Student: The target is a PaRep2b domain-containing protein from an unclassified Pyrobaculum, possibly just one domain of it: MEEGRSRSALRLVGLERDGVKVLDVKTEEKDDKLYVTLRAEVDGAAGEYKITFYREGSGARRLMFYVKGEEAVARVVKLVEVLTGERPSVAERPDGLTRIGGAGRHIDALARYEELREAIERWSNR

The starting binder is a nanobody: QVQLVESGGGLVQAGGSLRLSCAASGRSISDFDMGWFRQAPGKEREIVGAIGAVFGTTYYADSVRGRVTISRDYAQNTVYLQMNSLKPEDTAVYYCAASFVFNGLDIRRERNYDYWGQGTQVTVSS

Backbone model:
């Protein structure tokens, strides 16, 4: 049961913490995935950060980023830690990309932000 | 894989305008952050401007700010660089570049662009 009001609603747009500044967010549901793109600055580097939410064959909810280069990996790891309070997984791929991943805990942490709650809940209930 | 082909370069009088085109094939430009770079004789290649894949967030180098505009035409799968008030120092080979949509990448950094066109010459006479 959802509470009728919240005294500690989290806002994603306008967040400034530990070198992370979130300027905008868009969500898109396509097929069985949810895409969340953030316009953000991380340690002064502006960019568009795209999160892909997907399900494993088991049904487990996951999120991922694919990134290239050590600087991008560091920025995305920091972004995830700041937004969720949890470290992501980091795995190098044979193709030279790095996969940065999260699990249900990271997804649930992101769902606490007002701008993401409905999209994540809708995607989760599919 | 994406292939990029620039066109629209040529000789133009100082104060004139020119529109460069970057036709993409193989993949939709919606999958990429797109950049325009230039290299003058004897100089290092430098960014002119860039546009993010999702928000269309634009960046323009200080040397061209206010005089250039990047735009996209998804139907033609083409990115444009409109240049106005051209100066002799704008003389260079202009390159279109694409960075496959990876989260966290700084669209201002040349090293983050994986696909490049062959370039088109712009010459501005005084």
């Amino acid at each position: 049961m959802e509470e009728g009001r919240s005294r500690s609603a989290l806002r994603l747009v306008g967040l400034e913490r530990d070198g992370v500044k979130v300027l905008d967010v868009k969500t898109e549901e396509k097929d069985d995935k949810l895409y969340v793109t953030l316009r953000a600055e991380v340690d002064g580097a502006a960019g568009e950060y795209k999160i892909t939410f997907y399900r494993e064959g088991s049904g487990a909810r996951r999120l991922m980023f694919y990134v290239k280069g050590e600087e991008a990996v560091a920025r995305v790891v920091k972004l995830v830690e700041v937004l969720t309070g949890e470290r992501p997984s980091v795995a190098e791929r044979p193709d030279g990309l790095t996969r940065i991943g999260g699990a249900g805990r990271h997804i649930d942490a992101l769902a606490r932000y007002e701008e993401l709650r409905e999209a994540i809940e809708r995607w989760s209930n599919r | 894989q994406v292939q990029l082909v620039e066109s629209g370069g040529g000789l133009v009088q100082a104060g004139g305008s020119l529109r460069l085109s970057c036709a993409a094939s193989g993949r939709s430009i919606s999958d990429f952050d797109m950049g325009w770079f230039r290299q003058a004789p004897g100089k290092e290649r430098e960014i002119v401007g860039a546009i993010g894949a999702v928000f269309g967030t634009t960046y323009y180098a200080d040397s061209v700010r206010g005089r250039v505009t990047i735009s996209r035409d998804y139907a033609q799968n083409t990115v444009y660089l409109q240049m106005n008030s051209l100066k002799p120092e704008d003389t260079a080979v202009y390159y279109c570049a694409a960075s496959f949509v990876f989260n966290g990448l700084d669209i201002r950094r040349e090293r983050n662009y994986d696909y490049w066109g062959q370039g088109t010459q712009v010459t501005v006479s005084s």

Where do they meet?

Tutor: On the target's strands and a neighbouring helix. The nanobody's CDR2 loop lies by target Thr37, Arg39 and Glu48, while CDR3 reaches target Lys68 and the helix residues Glu71 and Arg75. Numbering runs sequentially along each chain, with no antibody scheme. All structures and outcomes here are computed, not measured.

Student: What happens with F55W and R109E together?

Tutor: In CDR2, Phe55 rests against target Asp24 to Lys26, Thr37 to Arg39, and Glu48. In CDR3, Arg109 forms a salt bridge with target Glu71. The candidate ranks worse than the start and cannot be placed reliably on the target. Tryptophan may be too bulky and glutamate may repel Glu71, but their effects cannot be separated.

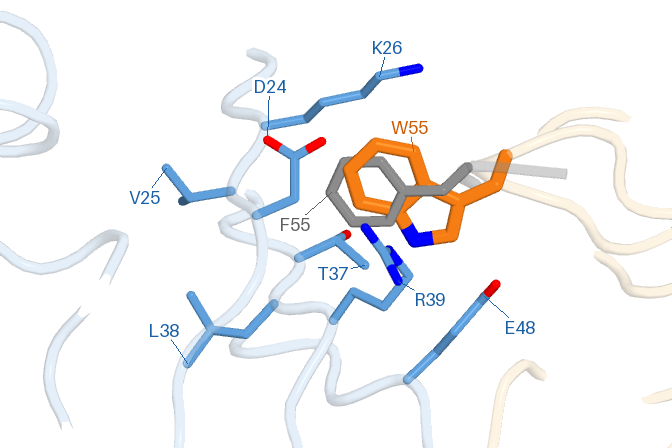
F55W beside target Lys26, Thr37, Arg39 and Glu48, with the old side chain gray, the new one orange and target residues blue. Here and below, any dashes link polar atoms that lie close in one sampled model; a bond that most other predictions lack is treated as absent in the text.

Student: And F55V alone?

Tutor: Replacing that same broadly contacting ring with valine also ranks worse, and the binding position is uncertain. Valine is hydrophobic but probably too short to span those strands.

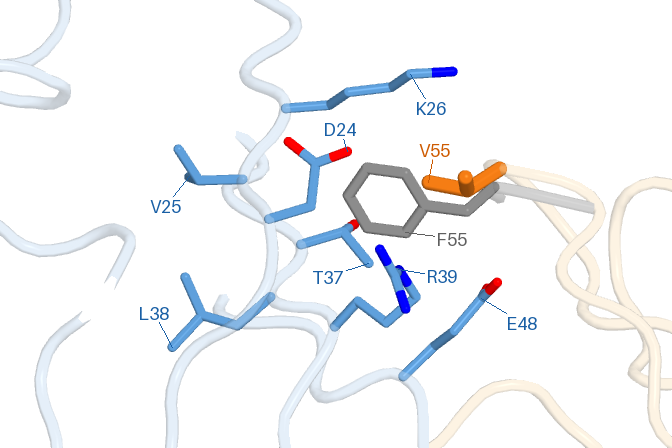
F55V laid onto the earlier design's pose, near target Lys26, Thr37, Arg39 and Glu48.

Student: What about F102L with N103D, in CDR3?

Tutor: Phe102 touches target Lys68 and Leu97. Asn103 lies against target Tyr49, Lys50 and Phe65 and hydrogen-bonds to the Lys50 backbone. This pair ranks worse, with no dependable model of the complex. Aspartate lacks asparagine's hydrogen-bond donor and adds a charge, which may suit this spot poorly, though losing the ring could matter too.

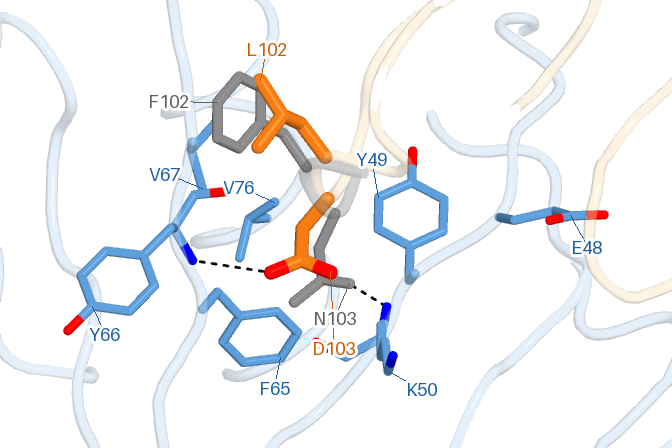
N103D and F102L among target Tyr49, Lys50, Phe65 and Tyr66.

Student: Suppose N103D comes with F102Y instead.

Tutor: The same contacts are at stake, and again the candidate ranks worse, without a settled position. Keeping an aromatic ring does not rescue it. That casts suspicion on the shared N103D, although it is never tested alone.

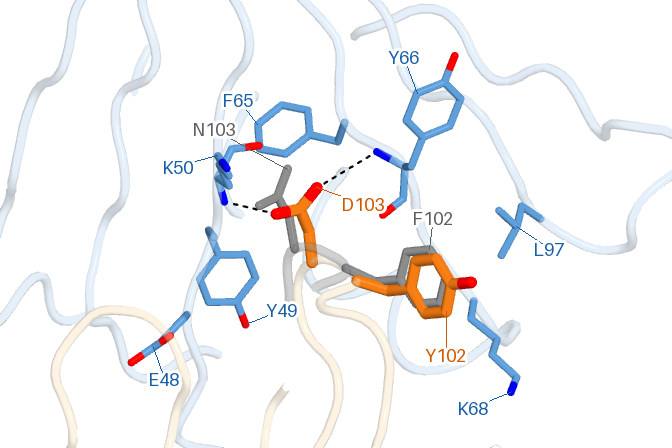
N103D and F102Y near target Lys50, Phe65, Lys68 and Leu97.

Student: How do G56H and N103Y fare?

Tutor: Gly56 in CDR2 only grazes target Glu48, while Asn103 has its bond to the target backbone. Together the mutations rank worse, and their contacts are unclear. Both add bulk, so crowding at either site is plausible.

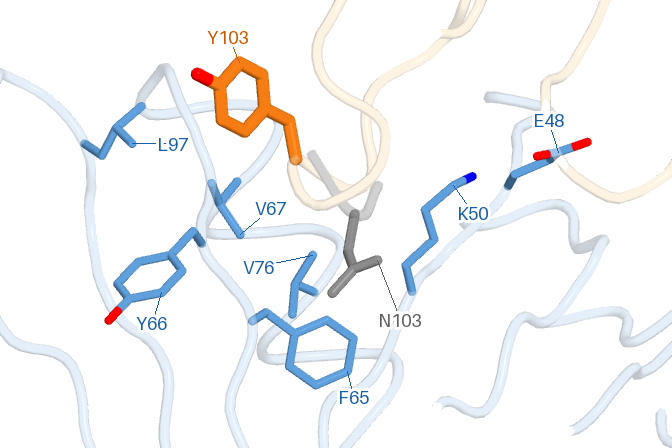
N103Y with target Lys50, Phe65, Tyr66 and Val67.

Student: What about L105I plus D114S?

Tutor: Both are in CDR3. Leu105 brushes target Ala46, Gly47, Lys68 and Ala72, and Asp114 makes a salt bridge with Lys68. The result ranks worse, with no trustworthy placement. Serine gives up the charge pairing, a likely cost, but isoleucine's branching near the backbone could also disturb the loop.

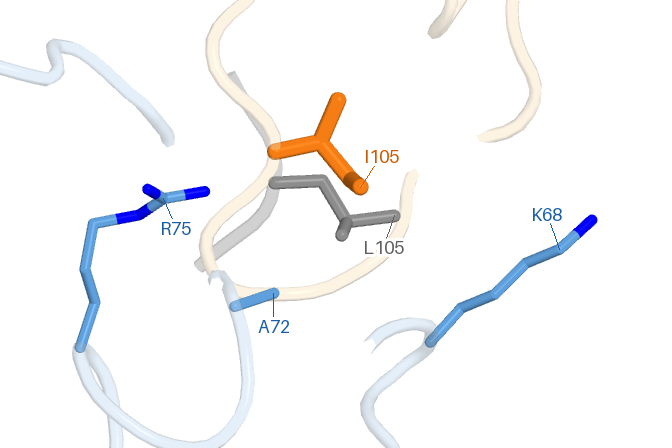
L105I beside target Lys68, Ala72 and Arg75.

Student: And F55V combined with R109K?

Tutor: These change the ring lying across the target strands and the arginine paired with target Glu71. The candidate ranks worse, and its arrangement is unresolved. Lysine keeps the positive charge, and F55V is unfavorable by itself, so the missing ring may be explanation enough.

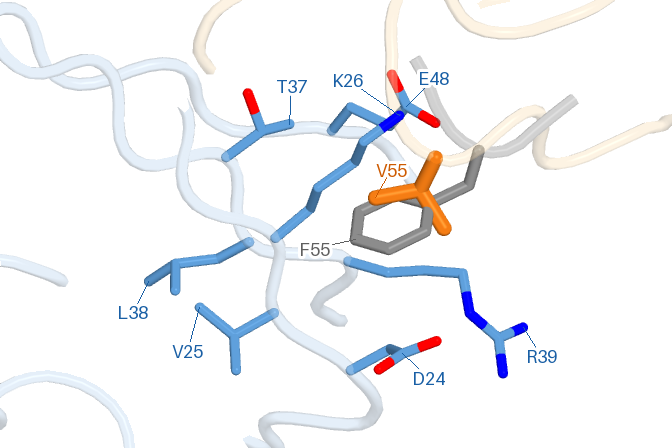
F55V with target Asp24, Lys26, Thr37 and Arg39.

Student: What do F102E and I107M do?

Tutor: Phe102 leans on target Lys68 and Leu97, while Ile107, also in CDR3, hardly reaches target Ala46. They rank worse, and no reliable complex emerges. Glutamate could in principle pair with Lys68, but may be a poor neighbour for hydrophobic Leu97. Methionine's share is unknown.

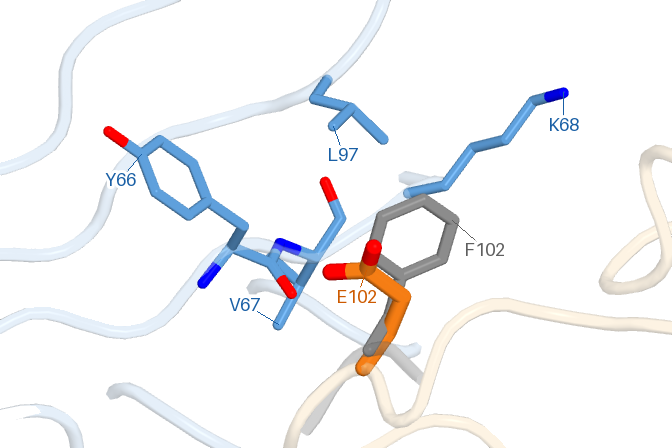
F102E near target Tyr66, Val67, Lys68 and Leu97.

Student: How about G52D and G56S?

Tutor: Both CDR2 glycines make only glancing contact with target Glu48. This candidate ranks far worse than the start, which is still the current lead. There is no dependable structure to inspect, but aspartate might repel Glu48, or the loop might need a backbone shape that glycine adopts most easily.

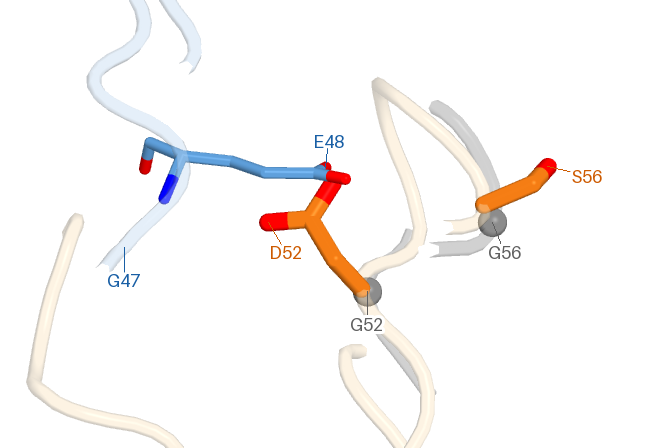
G56S and G52D laid onto the earlier design's pose, beside target Gly47 and Glu48.

Student: What happens with L105Q?

Tutor: Leu105 has just those light contacts with target Ala46, Gly47, Lys68 and Ala72. With glutamine the candidate ranks far better and becomes the current lead. Gln105 hydrogen-bonds to the backbone of target Lys68, and binder Val101 now settles against target Val67, Lys68 and Leu97. An amide can use a polar backbone group that leucine cannot, and that anchor probably helps seat CDR3.

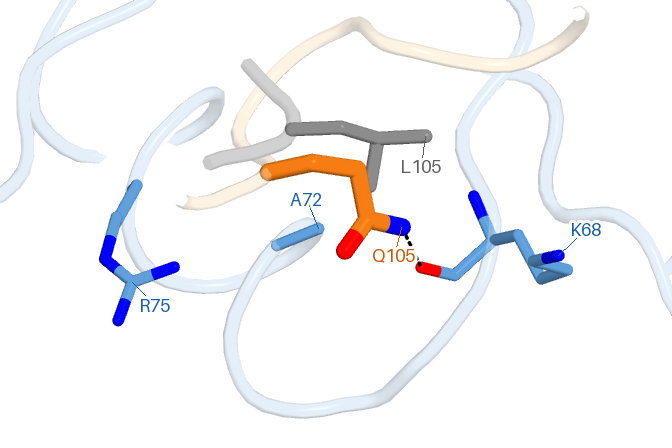
L105Q beside target Lys68, Ala72 and Arg75.

Student: With Gln105 carried forward, what does G52L do?

Tutor: Gly52 still only skims target Glu48, and leucine there ranks worse than the current lead. Leu52 and binder Val54 now press against Glu48, and binder Phe102 picks up target Lys68 and Leu97. However, hydrogen bonds from binder Ala53 to target Glu48 and from binder Thr57 to target Arg39 disappear, as does Val101's contact with target Val67. The added packing seems to displace more useful interactions.

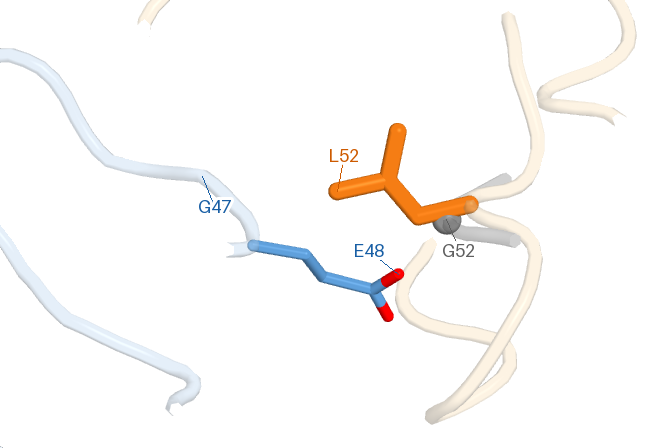
G52L next to target Gly47 and Glu48.

Student: And G52F with R109F?

Tutor: Gly52 is as before, and in the current lead Arg109 no longer has a consistent target partner. The pair ranks about the same, so neither mutation is kept. Phe52 lies along target Ala46, Gly47 and Glu48, while Phe109 finds no steady contact. Binder Val54 gains contact with Glu48, but Ala53 loses its hydrogen bond to that residue, Phe102 loses contact with it, and Val101 leaves target Leu97. Gains and losses may cancel, and size alone does not seem to explain position 52.

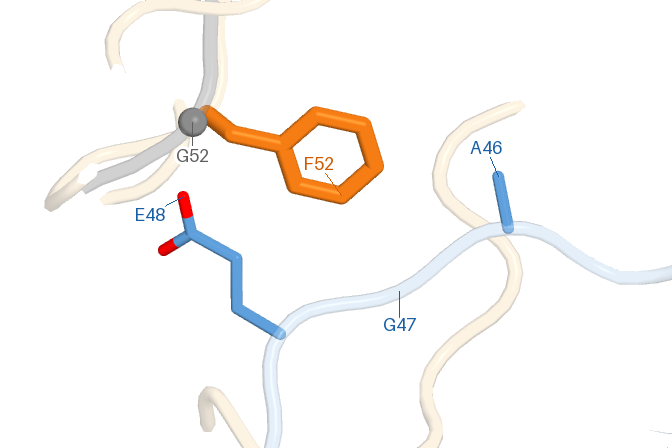
G52F alongside target Ala46, Gly47 and Glu48.

Student: What about G104L?

Tutor: Gly104 in CDR3 hydrogen-bonds through its backbone to target Arg75. The leucine version ranks far worse and has no reliable placement. The loop probably approaches too closely here for a large side chain, or needs glycine's flexibility.

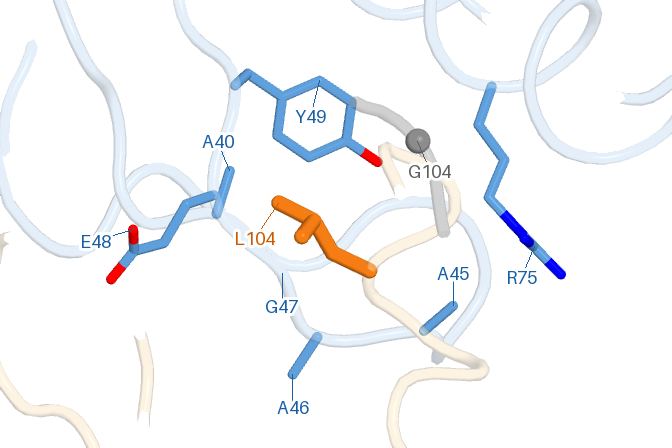
G104L laid onto the earlier design's pose, among target Ala45, Gly47, Tyr49 and Arg75.

Student: How do D33H and S99D fare?

Tutor: Asp33 in CDR1 sits near target Glu48, negative beside negative, and Ser99 in CDR3 has no regular target contact. Ranking far better, this candidate takes over as the current lead. His33 rests against Glu48, Asp99 forms a salt bridge with target Lys68, and binder Arg108 gains a hydrogen bond to the backbone of target Gly44. Relieving a repulsion and adding an attraction could both help, but neither mutation can be credited alone.

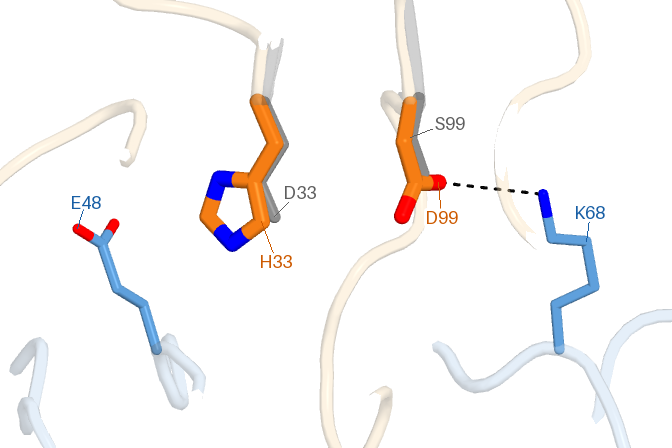
D33H and S99D with target Glu48 and Lys68.

Student: Keeping those two as well, what does Y59L do?

Tutor: Tyr59 in CDR2 lies against target Ala46. The change ranks worse. Leu59 makes no lasting contact, and although binder Val101 gains target Tyr66, binder Thr57, Asp106 and Ile107 lose their links to target Arg39, Ala45 and Ala46, respectively. Tyrosine's longer reach may support this whole edge of the interface.

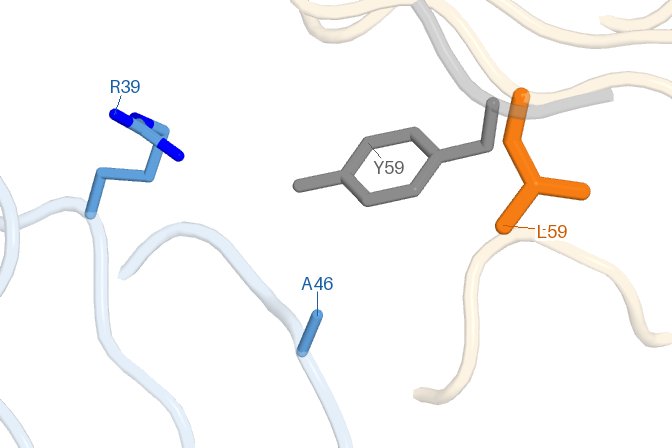
Y59L near target Arg39 and Ala46.

Student: And V101I with D106N?

Tutor: In CDR3, Val101 contacts target Val67, Lys68 and Leu97, and Asp106 touches target Ala45. This ranks worse than the current lead. Ile101 keeps the same partners, but Asn106 merely brushes target Arg75. Binder Thr57, Ile107 and Arg108 lose their hydrogen bonds to target Arg39, Ala46 and Gly44. The losses next to position 106 suggest D106N, though the larger isoleucine could also shift the loop.

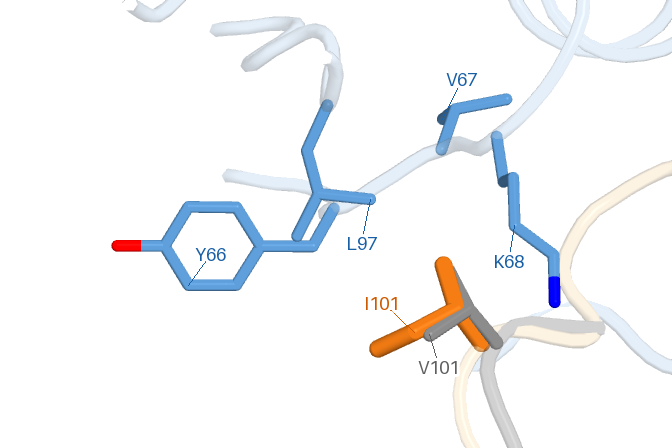
V101I among target Tyr66, Val67, Lys68 and Leu97.

Student: Which design is best overall?

Tutor: The one carrying D33H, S99D and L105Q. It ranks far better than the start, and its interface is predicted with confidence. Its sequence is: QVQLVESGGGLVQAGGSLRLSCAASGRSISDFHMGWFRQAPGKEREIVGAIGAVFGTTYYADSVRGRVTISRDYAQNTVYLQMNSLKPEDTAVYYCAADFVFNGQDIRRERNYDYWGQGTQVTVSS

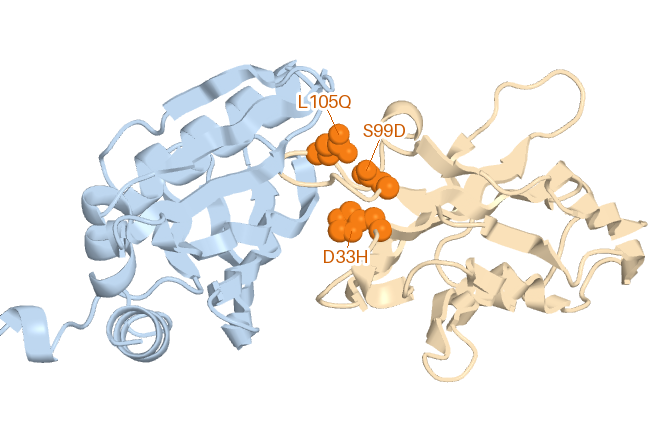
The whole final complex, with the target pale blue, the binder pale orange and the side chains from D33H, S99D and L105Q as orange spheres.

Student: So what does this target want from a binder?

Tutor: In CDR2, the predictions favor phenylalanine at 55 across the target strands, tyrosine at 59 against target Ala46, and hydrogen bonds from the backbone of residues 53 to 55 to target Glu48 and from Thr57 to target Arg39.

In CDR3, they favor hydrogen bonds to the target's backbone, from neutral amides at 103 and 105 and from Ile107 and Arg108. Glycine suits 104, and valine at 101 covers target Val67 and Leu97. Charges are best matched, with binder Asp99 and Asp114 facing target Lys68, binder Arg111 facing target Glu71, and histidine at 33 beside target Glu48.

They argue against shrinking Phe55, putting leucine at 52 or 59, and adding bulk at 104. More tentatively, since these mutations come only in pairs, they also disfavor acidic side chains at 103 or near target Glu48.